Substitutions in a minibinder for a peptidase C39 domain

The target is a peptidase C39 domain-containing protein from Candidatus Pacearchaeota.

Target sequence: MVLEVPYHRQDKTYTCGPASLKMVLEFFGKILKEKTLARHLGTTKEGTRHTELINFARRKGFYCYVHEGASLHQLKHFIDMGLPAIVNYTEPSEDEGHYSVVVGHRKGGIIMHDPWNGEKFVIKEKDFQQRWHDHHRTFNCRGWILVLSKKRFSIGREFNPIKR

Starting binder: MRLGLSDRDRRELFRILQRLVAAQARQDVEEYEAAHDDLEALFNRNAGEAVFDEFDEYFDDLSLDEQAEVVRRFGAGEIDFDEELRAIQ

A model of the two together, with the target as the first chain:
Amino acid sequence: MVLEVPYHRQDKTYTCGPASLKMVLEFFGKILKEKTLARHLGTTKEGTRHTELINFARRKGFYCYVHEGASLHQLKHFIDMGLPAIVNYTEPSEDEGHYSVVVGHRKGGIIMHDPWNGEKFVIKEKDFQQRWHDHHRTFNCRGWILVLSKKRFSIGREFNPIKR
Amino acid sequence: MRLGLSDRDRRELFRILQRLVAAQARQDVEEYEAAHDDLEALFNRNAGEAVFDEFDEYFDDLSLDEQAEVVRRFGAGEIDFDEELRAIQ
């Protein structure tokens, strides 16, 4: 099963965060330009911080499930619930830390709308598991996931929307 | 200043904002982005990129219903956005 998330290719080499969020927002019925998102998110040539993605989504009225150390089972659970997931992983074409949107899964594969690698980009589960990490000068993460919802999550840690 | 639009450019801004609201409501990504490019061009030739960036962020922070209402008020001559942009700066 593949969620019907509109695809968006990133405009710049460093805008995978804004591009990933743009796709998820469009899934929920909100259109924004990548450039507008990059400004809101404080995106620079160093990329986009996890906290900026989370805080922006909360300001737009979303509940956010955020986890570091997530499993493939948890990821697939959200997809099966009908929710796309933003992941931070090391993508296979350039071996760069990267944001992408998981939109589906199939036997042995994870299906992504990857802002760099393309629409419905399929990666083997084993390869994704090995690549589900990112390295920056100031932090290291593994299994990072962000899921947006209009409804409360009934699990673990979540962030409530910020009212405006 | 900031906007100080001619009558022609004021009417054009109104039409562009109506396009943005309508495209958003019907989820027309291509039309939304075309209208947004036209908005940017209008601002750049009248007030500059910094003022455009401020307007873009102001307008995006509004809900769709709020966007429709401010566009209606602008079209009716009730507002001109100068106070909104100055408050951001």

All structures and binding outcomes here are computer predictions, not measurements.

Q: In round 1, are the binder substitutions Y32R and E57K bad news for binding, with the starting design as the reference?

A: Yes, the prediction is very bad news. Y32, in helix 2, rests against target I31, while E57, in helix 3, forms a salt bridge with target R39 and touches target H40. The variant cannot be placed reliably. Added positive charge may suit this lysine- and arginine-rich surface poorly.

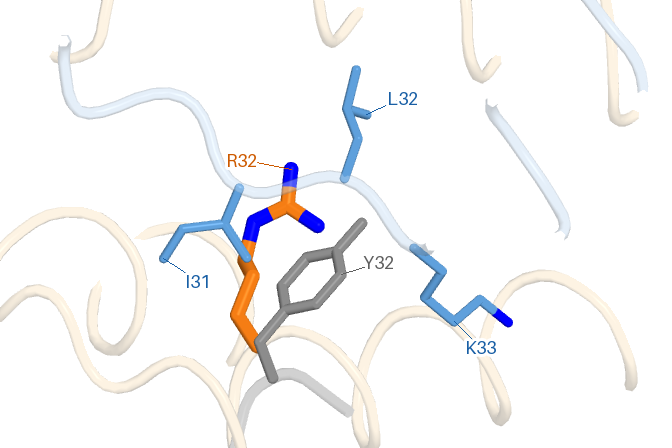
Y32R near target I31, L32 and K33, with the old side chain gray, the new one orange and target residues blue. Here and below, any dashes link polar atoms that lie close in one sampled model; the text goes by what most predictions agree on, which may be fewer bonds.

Q: Is round 2, E33L with D61K, a stronger binder, a weaker binder or no change?

A: A much weaker binder, as modelled. E33, in helix 2, pairs with target K22 and lies against target K33; D61, in helix 3, only grazes the target. No dependable pose emerges, perhaps because leucine cannot form that salt bridge and lysine adds repulsion.

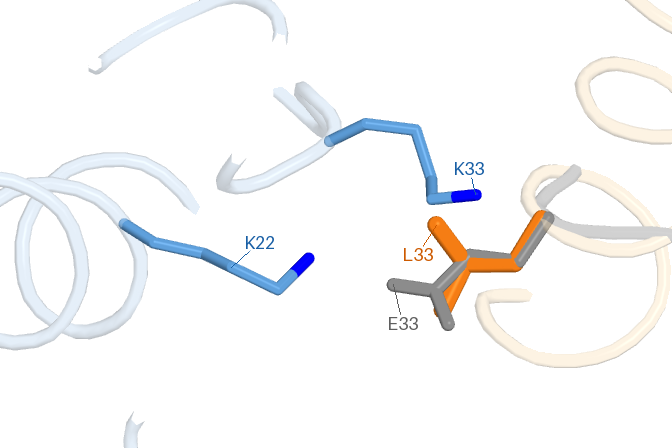
E33L laid onto the earlier pose, with target K22 and K33.

Q: What does round 3, E54Q with E57R, do to the interaction?

A: Nothing notable; the predicted interaction holds, and the reference stays. Position 54, in helix 3, makes no lasting contact either way. R57 trades the salt bridge to target R39 for a hydrogen bond to its backbone and still touches target H40, so this position appears not to need an acid.

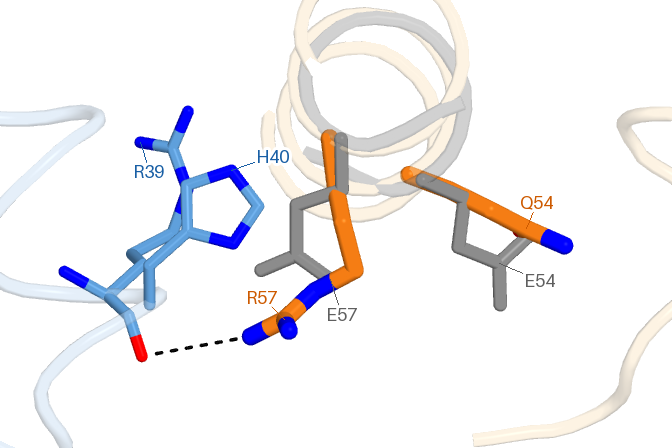
E57R and E54Q, with target R39 and H40.

Q: True or false: round 4, E49W with D61P, would outperform the reference.

A: False, it is predicted to underperform. Both helix 3 residues are peripheral, and tryptophan finds no lasting contact. Binder H36 and E40 gain bonds to target K33, but D56 loses its hydrogen bond to target T36. Lost negative charge or proline straining the helix could be responsible.

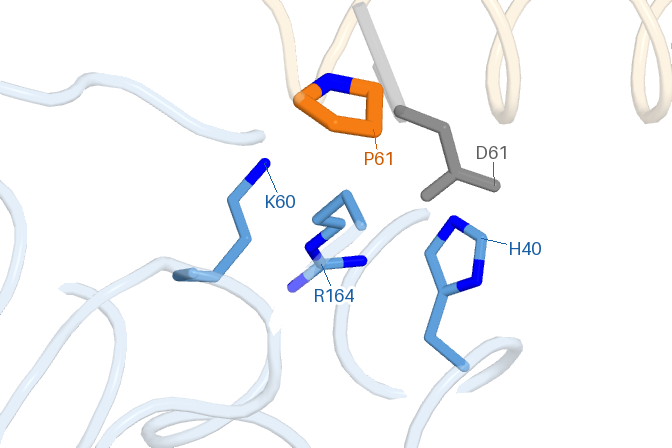
D61P, with target H40, K60 and R164.

Q: True or false: with D53Y and E57R in round 5, the binder no longer binds as well as the reference.

A: False; it is predicted to bind better and becomes the reference. In helix 3, Y53 lies against target R39 without aspartate's salt bridge, and R57 has no lasting contact. Binder H36 gains a hydrogen bond to target K33, while D56 loses its own to target T36. These contacts do not readily explain the gain.

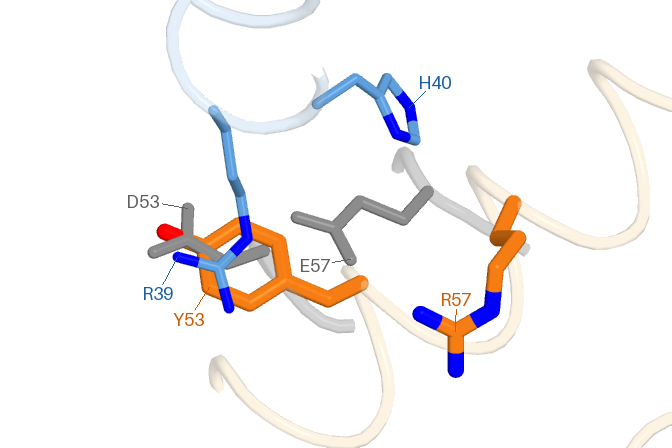
D53Y and E57R, with target R39 and H40.

Q: In round 6, are D37E and D61N bad news for binding?

A: Yes, the model says they are. In this reference, D37 in helix 2 forms a salt bridge with target K33, and D61 forms one with target K60. Both fade to glancing contacts, and H36 loses its hydrogen bond. Glutamate keeps the charge, so reach may matter at 37.

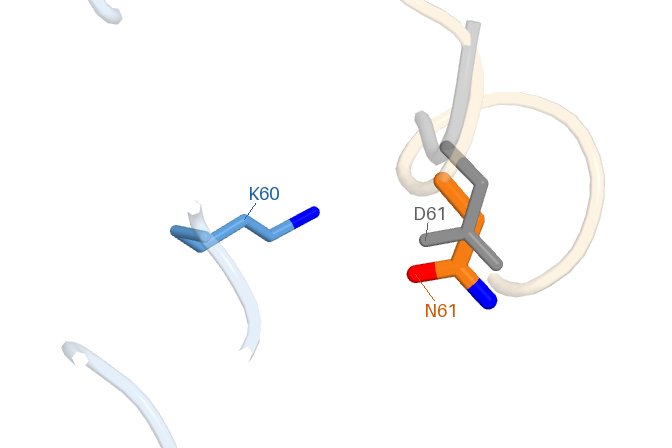
D61N, with target K60.

Q: Which bin takes round 7, Y32I with E33W: stronger, weaker or unchanged?

A: Far weaker, by prediction. These helix 2 neighbors normally cover target I31 and pair with target K22, and the variant has no trustworthy placement. Hydrophobic bulk seems a poor replacement for the tyrosine and acid together.

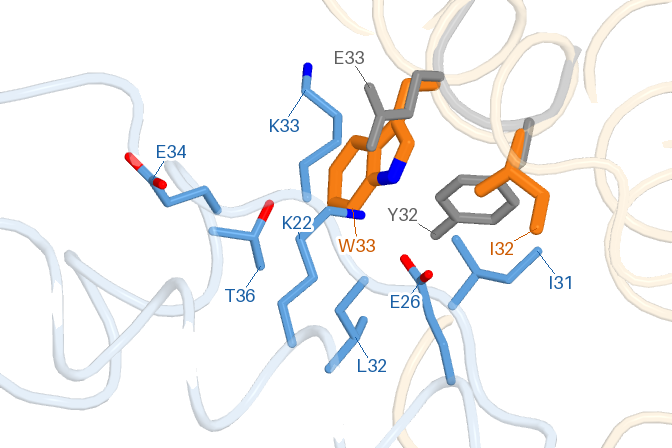
E33W and Y32I laid onto the earlier pose, near target K22, E26, I31, L32 and K33.

Q: How does round 8, H36Q with E40Y, affect the interaction?

A: It greatly loosens the computed interaction. In helix 2, H36 lies against and hydrogen-bonds to target K33, while E40 pairs with target K35. The model finds no convincing arrangement for the variant, plausibly because partners for both lysines change at once.

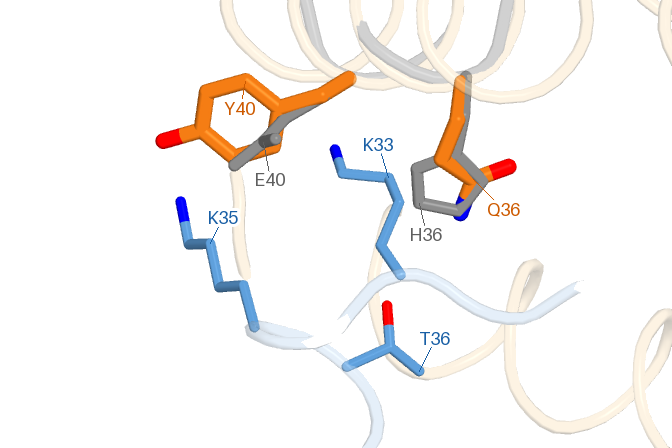
H36Q and E40Y laid onto the earlier pose, with target K33, K35 and T36.

Q: True or false: round 9, Q24N with Y53D, would beat the reference.

A: False, it is expected to fall far short. Q24, in helix 1, rests on target I31 and hydrogen-bonds to its backbone. Asparagine, one carbon shorter, only brushes that loop, apparently lacking the reach. D53 regains its salt bridge with target R39, yet the pair still loses.

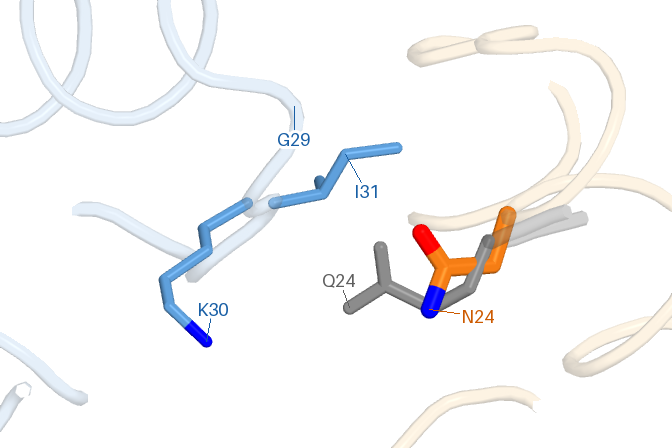
Q24N, with target G29, K30 and I31.

Q: True or false: Y32W with D56S, in round 10, leaves the binder binding less well.

A: True, far less well in the prediction. Y32 sits on target I31, and D56 in helix 3 grazes target T36. The variant adopts a different pose, with W32 against target V66, R157 and F159. The larger ring may not fit the original site, though D56S could contribute.

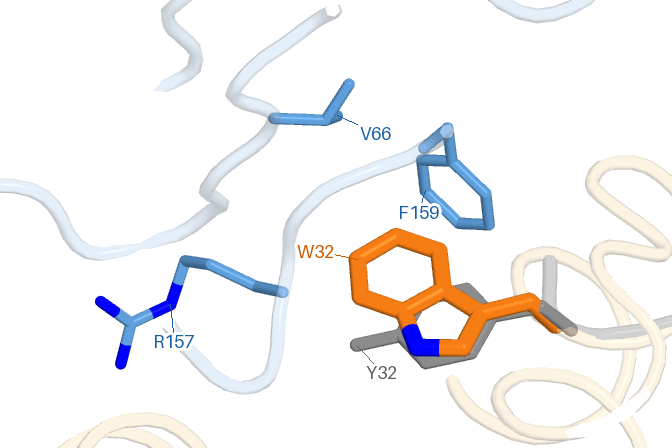
Y32W with the old binder laid onto the new pose, near target V66, R157 and F159.

Q: Does round 11, D60E with D61K, spell bad news for binding?

A: Yes, predicted binding declines. In helix 3, E60 keeps the backbone hydrogen bond with target K60, adds a salt bridge to it and reaches target L32 and H40. However, K61 gives up its own bridge to that lysine, and H36 loses its hydrogen bond. The charge reversal may outweigh the added contacts.

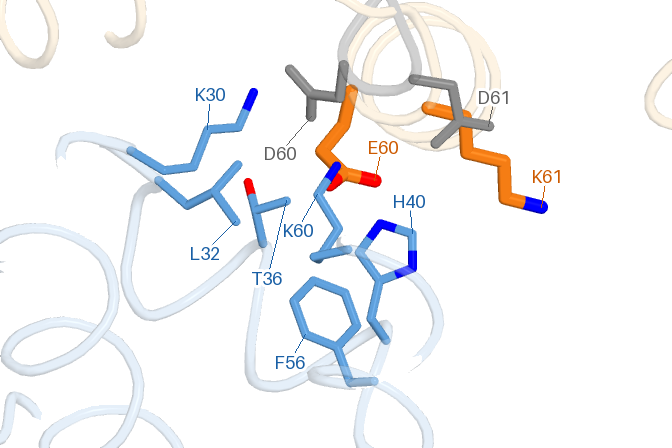
D60E and D61K, near target L32, T36, H40 and K60.

Q: Sort round 12, E33M with Y53N: stronger binder, weaker binder or no change?

A: A much weaker binder is predicted. Methionine cannot keep E33's salt bridge to target K22, asparagine removes the ring lying on target R39, and the pose becomes uncertain. Every uncharged replacement for E33 has fared badly, though always alongside another substitution.

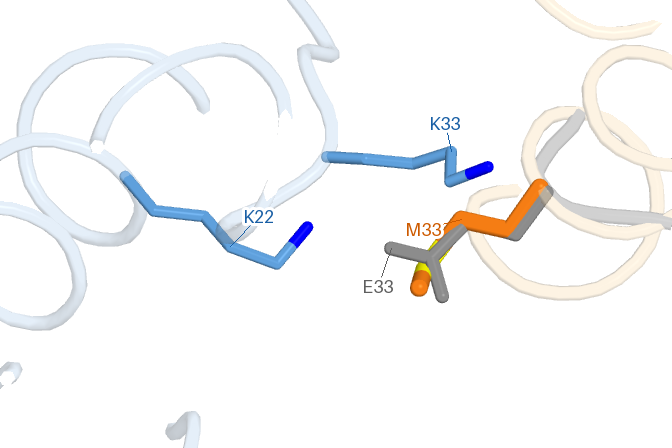
E33M laid onto the earlier pose, with target K22 and K33.

Q: What do F52L and Y53D, in round 13, do to the interaction?

A: They tighten the modelled interaction, and this variant becomes the reference. F52, in helix 3, has no lasting target contact; L52 just brushes target R39, and D53 restores the salt bridge to it. Binder Y32 now also touches target L32, E40 pairs with target K33, and D56 rests on target T36. Leucine may let the helices settle better, but its share is not isolated.

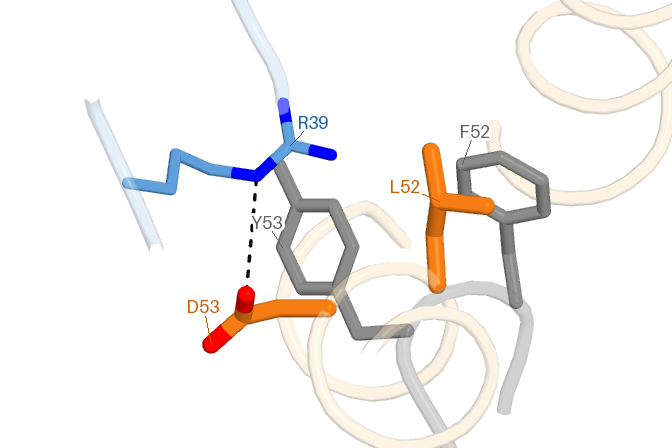
Y53D and F52L, with target R39.

Q: True or false: round 14, Q24N with R57P, would outdo the reference.

A: False, it is computed to do far worse. N24 again loses the hydrogen bond to target I31. P57 still touches target H40 but loses arginine's bond to the backbone of target R39, and binder D60 swaps its hydrogen bonds for a salt bridge. Proline may distort helix 3, while the repeated loss with Q24N suggests glutamine matters.

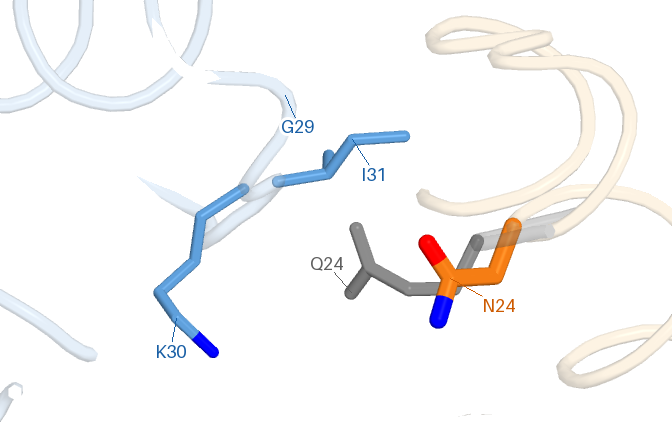
Q24N, with target G29, K30 and I31.

Q: True or false: after E40R and D61Q in round 15, the binder no longer matches the reference.

A: True, its predicted binding is far poorer. E40's salt bridges to target K33 and K35 give way to an arginine close to target K35 and R39, where repulsion is likely. Q61 drops the bridge to target K60. Binder E49 takes over from D56 in pairing with target R39, seemingly too little compensation.

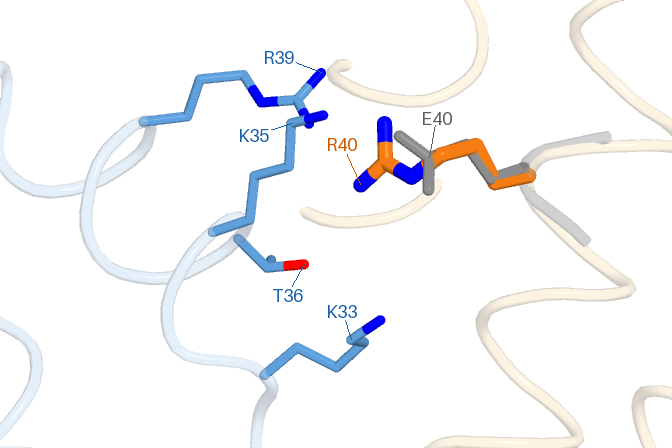
E40R, with target K33, K35, T36 and R39.

The best design comes from round 13. It carries F52L and E57R, with position 53 back to aspartate, and is predicted to bind far better than the start, with a confidently modelled interface.

Final binder: MRLGLSDRDRRELFRILQRLVAAQARQDVEEYEAAHDDLEALFNRNAGEAVLDEFDRYFDDLSLDEQAEVVRRFGAGEIDFDEELRAIQ

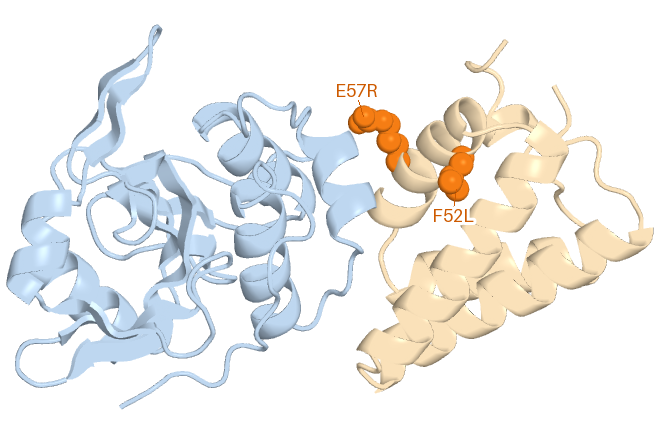
The final complex, with the target pale blue, the binder pale orange and side chains that differ from the start as orange spheres.

The predictions favor a binder that grips the target's G29 to I31 loop and offers acids to the surrounding positive charges. At the loop, binder Q24 and Q27 hydrogen-bond to the backbone, while V29 and Y32 cover target I31. Among the acids, binder E33 meets target K22, D37 and E40 meet target K33 and K35, D53 and D56 meet target R39, and D61 meets target K60. Binder H36 adds a hydrogen bond to target K33, and D60 bonds to target H40 and K60. Leucine at 52 and arginine at 57 suit this arrangement, and 53 also tolerates tyrosine.

Because substitutions come in pairs, individual blame is tentative, but the predictions discourage shortening Q24, replacing Y32, lengthening D37, removing the charge at 33, 40 or 61, and placing proline in helix 3.